Binding a helix and loop surface on a DUF4325 protein

The binder covers a patch of loops and helix on a DUF4325 domain-containing protein from Pseudomonadota. The loops present valines, small polar residues and a glutamate. Beside them, a helical stretch presents a proline, an alanine, two glutamates and a phenylalanine.

Target sequence: MLHRLIEHSGGQTVLSGAIPGRKVLSALIAATPSMEAPAPAFLDFDGIEVATASFLREAVIGFRDYARQSLPNVYPVVANTVPAVAEELDFFVRARGDVIWSCDLDAKNQVVGARLIGDLDPAQRSTFNAVIELGAITAPELAARFADQGIGPTAWNNRLSALATKGLLVERKQGKSKSFSPLLEIA

The design is a 63-residue minibinder that meets this surface with its first two helices.

Starting sequence: SDPAYEHIRQLLARAQKMQAAGTKLHDARVALEQIVGRAKRMRKTSPQPEIFDAVRREAAALL

This is the structural model for those sequences.
């Protein structure tokens, strides 16, 4: 699923203010159906030259938070940001201890250059990197794989669940355990 | 060169183009204010804070 922000802004290339951000958020919610399986929802910034922190808070972070709470199969991803937008989003989310998926889309709308905007603390970063490397995995499997770290399955599950709450990992039920997988592949 | 400084210079060029167009003065103001804020942030960790101080003053003068 792809949402072109230039279309939701009425063709404006400079996105500023909380009120315009909430209007775009409402439009994104209205345009986003329930999904049968986990998938990315791309917020496509193509054509956008500037976005302010207040706009990004309401439209981008607001939509991610809404999806995590109300559309469990929808995983918002920021796409095609110019440096001005990516750097402003990065500053804003770092100040809040937050992180979001980012990528570019090629001419065939395939994901390239998948990366995180923001920063993870060391425990979250090592956990995220392990899931990127290993693929779909459970907390008991991480505990067994990294037994030398002295971290049990409950602590691994808390780390994985925190990343899933941020929309960085896809959480699926697998027997008595939850399975976690990366939303995007990092190239 | 410093990638953050280069990105600020690109944004400044865009803001000046918006001012010259005359129909995008609000957009230019938003961009110039963002440049000022970014330059203030970047100078704090830069080995060359003077380049960010200079571009901050340049952007402020266009406000």
């Amino acid at each position: 699923m792809l949402h072109r922000l230039i279309e939701h802004s009425g063709g404006q290339t400079v996105l500023s203010g909380a009120i315009p951000g909430r209007k775009v958020l409402s439009a994104l919610i209205a345009a986003t159906p329930s999904m049968e399986a986990p998938a990315p929802a791309f917020l496509d910034f193509d054509g956008i030259e500037v976005a302010t922190a207040s706009f990004l808070r309401e439209a981008v972070i607001g939509f991610r938070d809404y999806a995590r709470q109300s559309l469990p199969n929808v995983y918002p991803v920021v796409a095609n940001t110019v440096p001005a937008v990516a750097e402003e989003l990065d500053f804003f989310v770092r100040a809040r201890g937050d992180v979001i998926w980012s990528c570019d889309l090629d001419a065939k709308n395939q994901v390239v250059g998948a990366r995180l905007i923001g920063d993870l603390d060391p425990a979250q970063r090592s956990t995220f990197n392990a899931v990127i490397e290993l693929g779909a995995i459970t907390a008991p499997e991480l505990a067994a794989r990294f037994a030398d770290q002295g971290i049990g399955p409950t602590a691994w599950n808390n780390r994985l669940s925190a990343l899933a709450t941020k929309g960085l990992l896809v959480e699926r039920k697998q027997g008595k355990s939850k399975s976690f997988s990366p939303l995007l592949e990092i190239a | 060169s410093d990638p953050a400084y280069e990105h600020i210079r690109q944004l400044l060029a865009r803001a000046q183009k918006m001012q010259a167009a005359g129909t995008k003065l609000h957009d230019a103001r938003v961009a110039l204010e963002q440049i000022v804020g970014r330059a203030k942030r970047m100078r704090k960790t830069s080995p060359q804070p003077e380049i960010f101080d200079a571009v901050r003053r340049e952007a402020a003068a266009l406000l």

All structures and binding outcomes described here come from computation, and none has been measured. Every mutation is in the binder, and each mutant is compared with the parent sequence, meaning the best design up to that point.

What does R14→N do in the first helix?

Result: The mutant is predicted to bind much more weakly. R14 forms a salt bridge with target E49, while the mutant has no reliable modelled placement. Asparagine is shorter and uncharged, so losing that pairing is a likely cause. R14 stays.

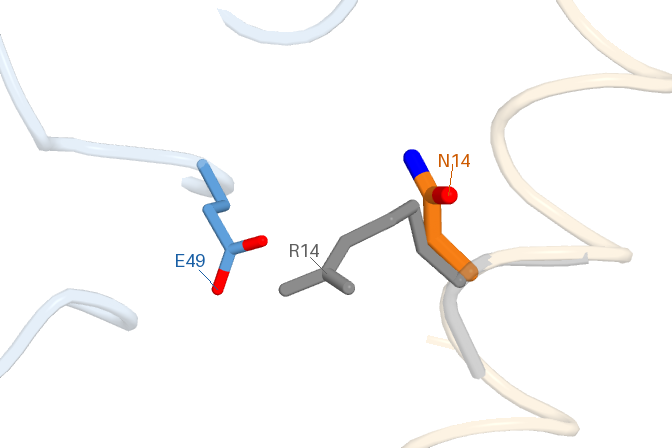
R14→N near target E49, overlaid on the parent's pose, with the old side chain gray, the new one orange and the target residue blue. Throughout, dashed lines are the polar contacts of just the one model drawn; the text goes by what most predictions agree on, which may be fewer bonds.

How do M18→L and Q34→Y fare together?

Result: Predicted affinity is lower, and neither is kept. M18, in the first helix, only grazes target V14 and E49. Q34, in the second, hydrogen bonds to the backbone of target A51 and rests against target E88. The mutant's contacts are uncertain. A bulky ring may fit poorly in place of glutamine, but either mutation could be responsible.

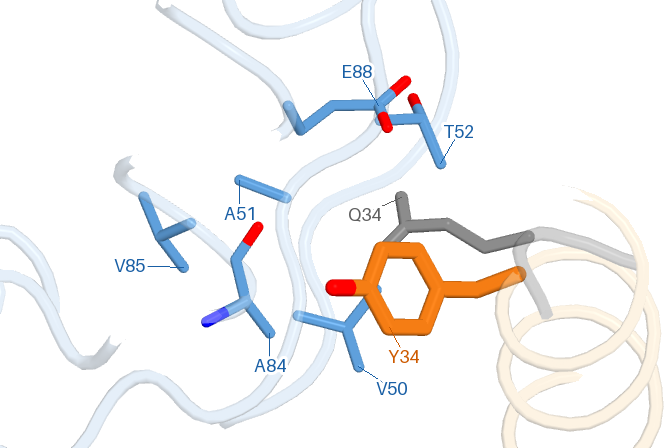
Q34→Y among target V50, A51, T52 and E88.

What if Q34→Y is paired with H7→E?

Result: This is a poorer predicted binder, so the parent sequence stands. H7, in the first helix, lies against target P83 and E87 and hydrogen bonds to the latter. The mutant cannot be placed with confidence, though a glutamate here could plausibly repel target E87. Its effect cannot be separated from the tyrosine's.

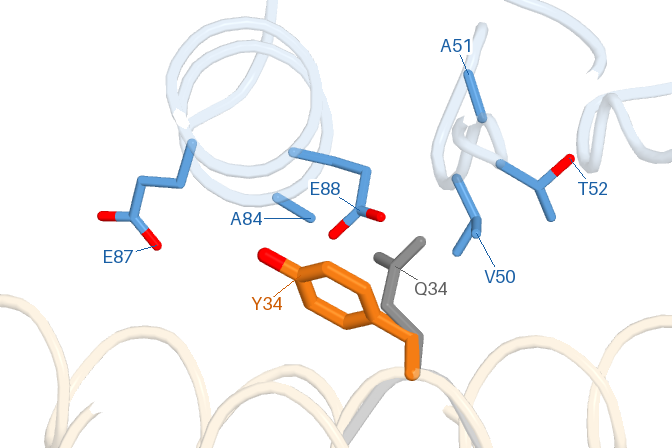
Q34→Y overlaid on the parent's pose, near target A51, T52, E87 and E88.

What comes of R38→Q in the second helix?

Result: The mutant is predicted to bind more tightly and becomes the parent sequence. R38 forms salt bridges with target E87 and E88, and touches target A84 while hydrogen bonding to its backbone. Glutamine keeps both interactions with that alanine, packs against target E87 and hydrogen bonds to target E88. Binder Q34 also gains contact with target V50. A shorter, neutral amide seems to fit well enough to outweigh the lost salt bridges.

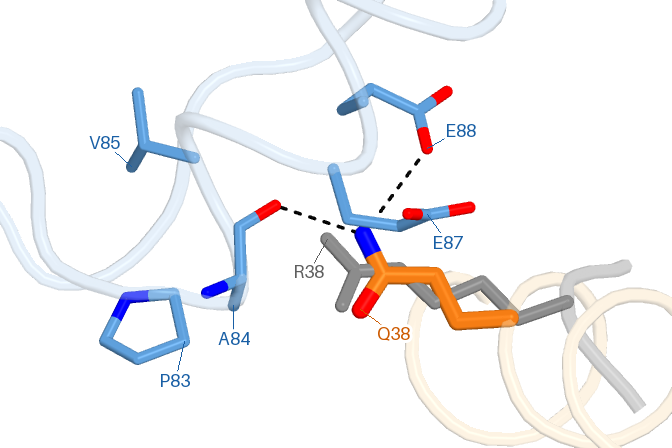
R38→Q beside target A84, E87 and E88.

How does the design respond to V30→G?

Result: Predicted affinity is far lower, and valine stays. V30, in the second helix, sits against target V14 and S16, whereas the mutant has no dependable bound structure. Glycine removes the packing side chain and tends to destabilize helices, and either effect could explain the loss.

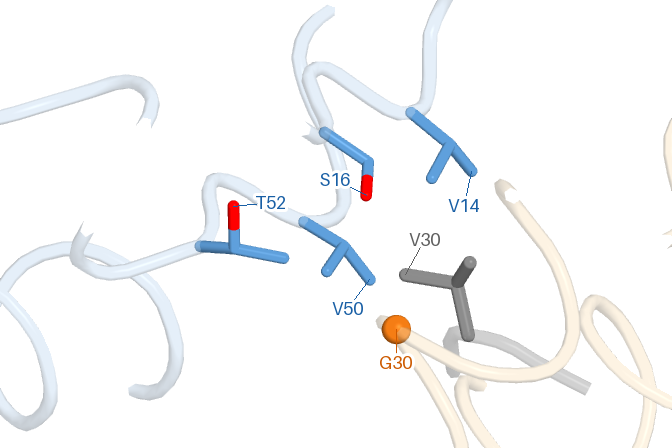
V30→G with target V14, S16, V50 and T52.

What about V30→M together with Q34→H?

Result: The pair gives a much poorer predicted binder and is dropped. In the parent sequence, V30 meets target V14 and S16, while Q34 touches target V50 and E88 and bonds to the target A51 backbone. The new contacts are unresolved. Methionine may crowd the loop, or histidine may miss the hydrogen bond.

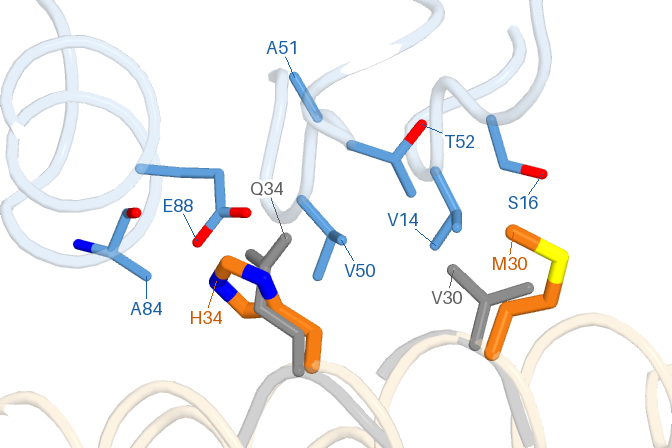
V30→M and Q34→H overlaid on the parent's pose, near target V14, S16, V50 and A51.

What happens with Q38→K?

Result: The mutant is predicted to bind far more weakly, so Q38 remains. Glutamine hydrogen bonds to target E88 and the target A84 backbone, but no trustworthy pose emerges with lysine. Since arginine also trails glutamine, hydrogen-bond geometry appears to matter more here than positive charge, despite the acidic neighbours.

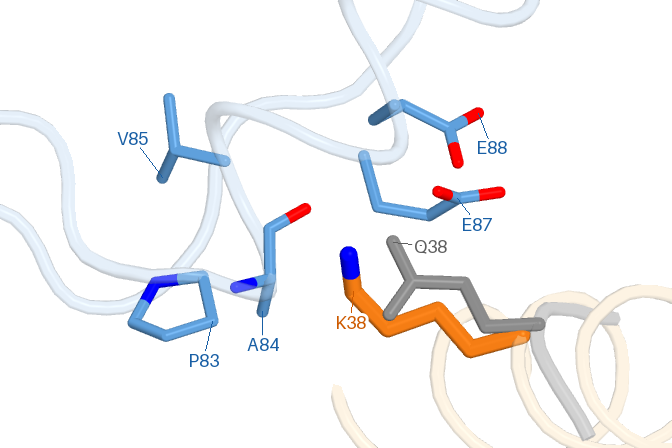
Q38→K overlaid on the parent's pose, beside target A84, E87 and E88.

How does L11→I combine with Q34→R?

Result: Predicted affinity is much lower, and both are discarded. L11, in the first helix, and Q34 each touch target V50, and the mutant's placement is uncertain. Isoleucine's branching near the backbone could disturb the packing, or arginine could be too long to bond with target A51, but neither is tested alone.

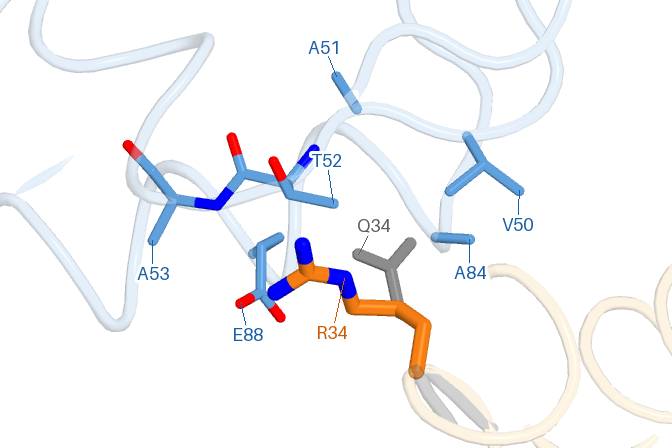
Q34→R overlaid on the parent's pose, near target V50, A51, T52 and E88.

What is the effect of D27→L, early in the second helix?

Result: This mutant is a far poorer predicted binder and is set aside. Aspartate and leucine both lie against target V14, so the contacts do not explain the loss. A hydrophobic neighbour on the target does not always call for a hydrophobic partner.

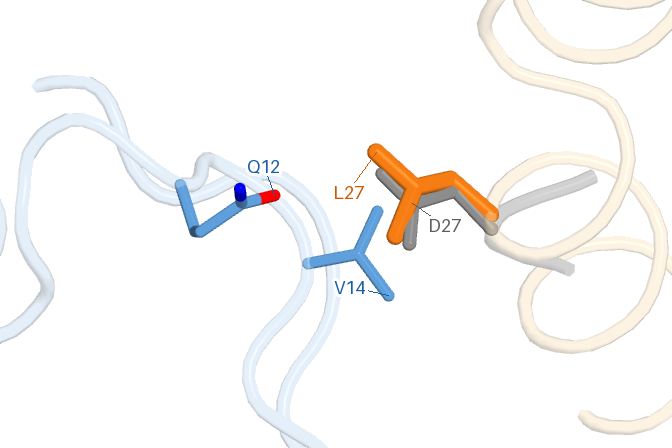
D27→L next to target Q12 and V14.

And R41→N, farther along that helix?

Result: The design is predicted to bind much more weakly, and R41 is retained. Arginine forms salt bridges with target E87 and E88 and leans on target F91. The mutant has no clear binding pose, probably because asparagine lacks both the reach and the charge for those interactions.

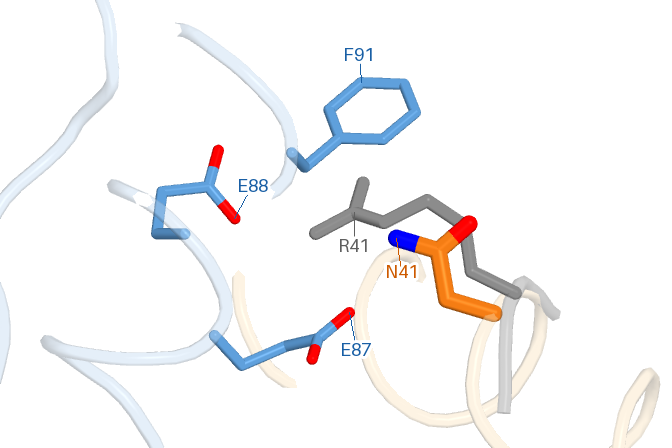
R41→N overlaid on the parent's pose, with target E87, E88 and F91.

How does D27→T compare with the parent sequence?

Result: Its predicted affinity is far lower, so aspartate stays. Threonine is small and polar and touches target V14 as aspartate does. The contacts again offer no explanation, though the negative charge may matter.

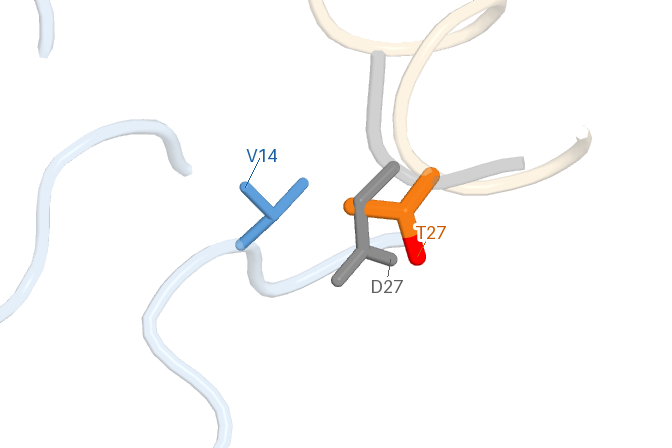
D27→T next to target V14.

What follows from H7→Q plus R14→L?

Result: The mutant is a much poorer predicted binder, and neither change is carried forward. In the parent sequence, H7 covers target V82, P83 and A84, and R14 packs and pairs with target E49. The new contacts cannot be assigned reliably. Leucine cannot form a salt bridge, which fits the R14→N outcome, but losing the histidine ring may also contribute.

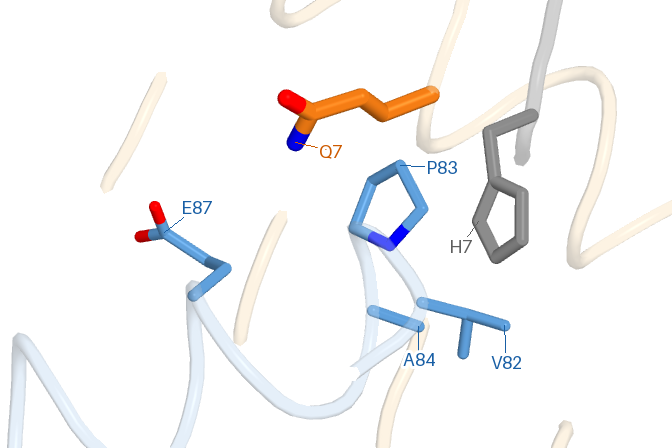
H7→Q by target V82, P83, A84 and E87.

What if Q34→Y comes with Q38→R?

Result: Predicted affinity is much lower, leaving the parent sequence unchanged. The two glutamines hydrogen bond to the target backbone at A51 and A84, and the mutant has no well-defined pose. Restoring arginine undoes an earlier gain, so the tyrosine's share of the loss is unknown.

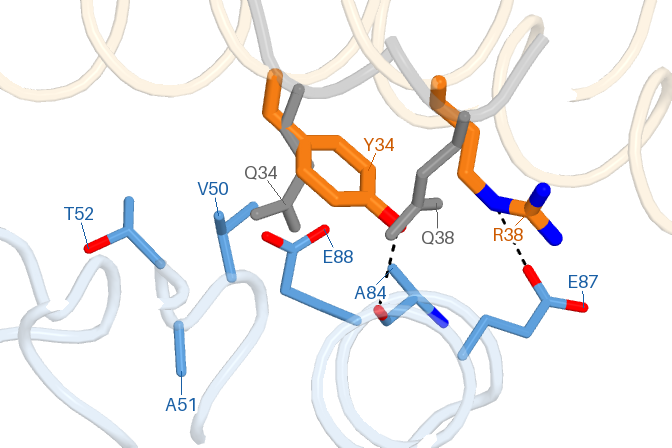
Q34→Y and Q38→R with target V50, A51, A84, E87 and E88.

What does K17→S do in the first helix?

Result: The mutant is a better predicted binder and becomes the parent sequence. Neither lysine nor serine makes lasting contact with the target, so direct interactions do not account for the gain.

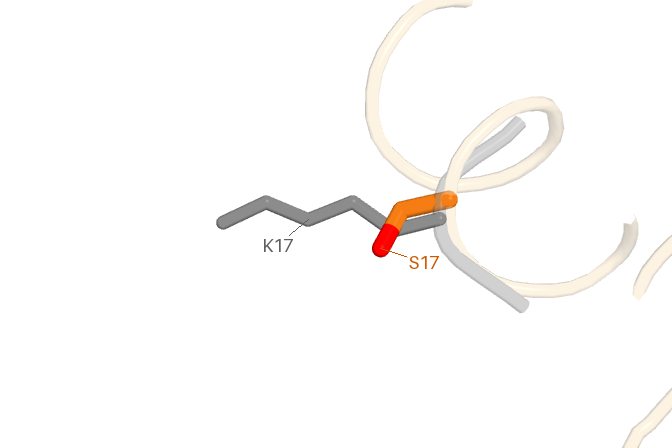
K17→S, with no target residue near enough to be drawn.

How do A31→I and M42→Y fare in the second helix?

Result: This design is predicted to bind much more tightly, and both mutations join the parent sequence. A31 only brushes target V50, whereas isoleucine packs against target V14 and V50. Tyrosine rests on target E87, as methionine does. Binder Q34 gains contact with target T52 and loses its hydrogen bond to the target A51 backbone. Filling the hydrophobic space by the two valines is a plausible source of the gain, but no mutant separates the two changes.

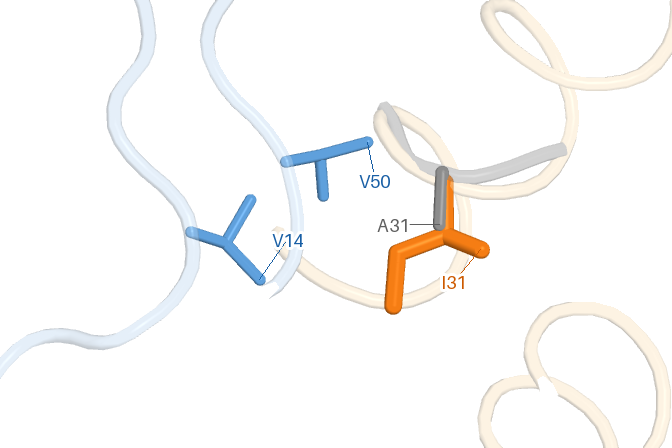
A31→I with target V14 and V50.

What happens with D27→F?

Result: Predicted affinity is far lower, and D27 is kept. Phenylalanine retains the contact with target V14 and adds target Q12. Binder Q34 gains a hydrogen bond to target E88, but binder I31 loses its packing against target V50. That shift may contribute, although the leucine and threonine outcomes suggest a shared cost of removing aspartate.

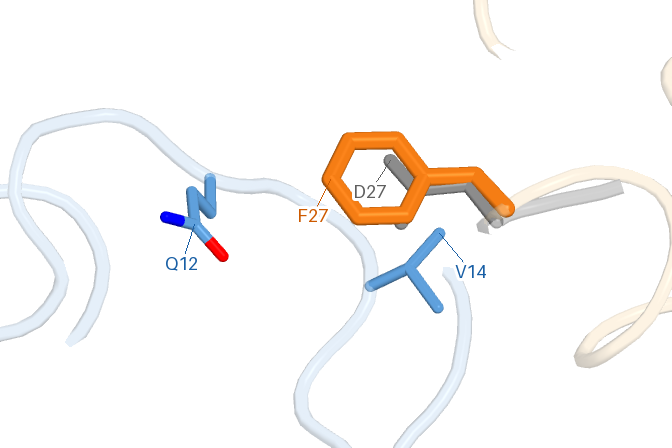
D27→F beside target Q12 and V14.

What is the effect of Q38→G?

Result: The mutant is predicted to bind much more weakly and is not kept. Glycine scarcely reaches target E87, and the hydrogen bonds to target A84 and E88 disappear. Binder R41 gains packing against target E87, and binder Y42 bonds to the target P83 backbone, apparently without making up the difference. A more flexible helix may add to the cost.

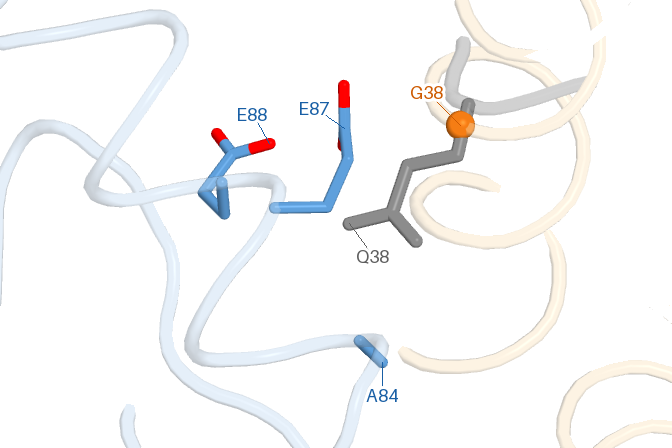
Q38→G near target A84, E87 and E88.

The best design overall carries K17→S, A31→I, R38→Q and M42→Y, and its predicted affinity is far higher than that of the starting sequence.

Final sequence: SDPAYEHIRQLLARAQSMQAAGTKLHDARVILEQIVGQAKRYRKTSPQPEIFDAVRREAAALL

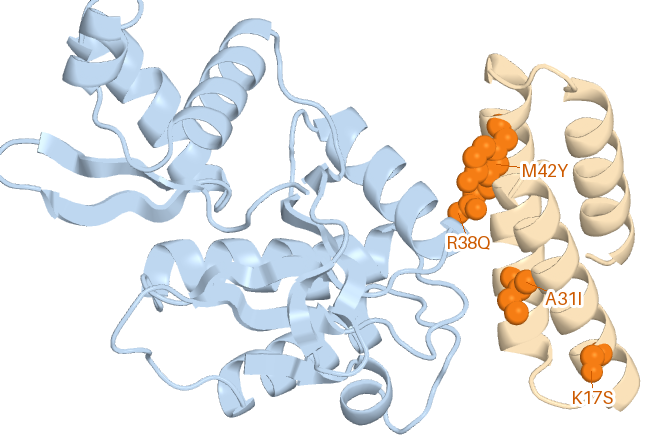
The whole final complex, with the target pale blue, the binder pale orange and the side chains that differ from the start as orange spheres.

What does this target want from a binder? Over the loops, the predictions favor aliphatic packing, with binder V30 against target V14 and S16, binder L11 against target V50, and binder I31 touching both valines. The support for I31 is shared with Y42, which lies against target E87. Long, positive side chains are favored at binder R14, facing target E49, and binder R41, facing target E87, E88 and F91. Binder position 38 does best with a neutral amide that bonds to target E88 and the target A84 backbone. The predictions also prefer aspartate at binder position 27 and serine over lysine at 17, for reasons the contacts leave open.

They disfavor glycine at binder positions 30 and 38, positive charge at 38, asparagine in place of R14 or R41, and leucine, threonine or phenylalanine at 27. Every mutant that alters binder H7, L11 or Q34 also has lower predicted affinity, though each carries two mutations, so the case for keeping any one of those residues is less certain.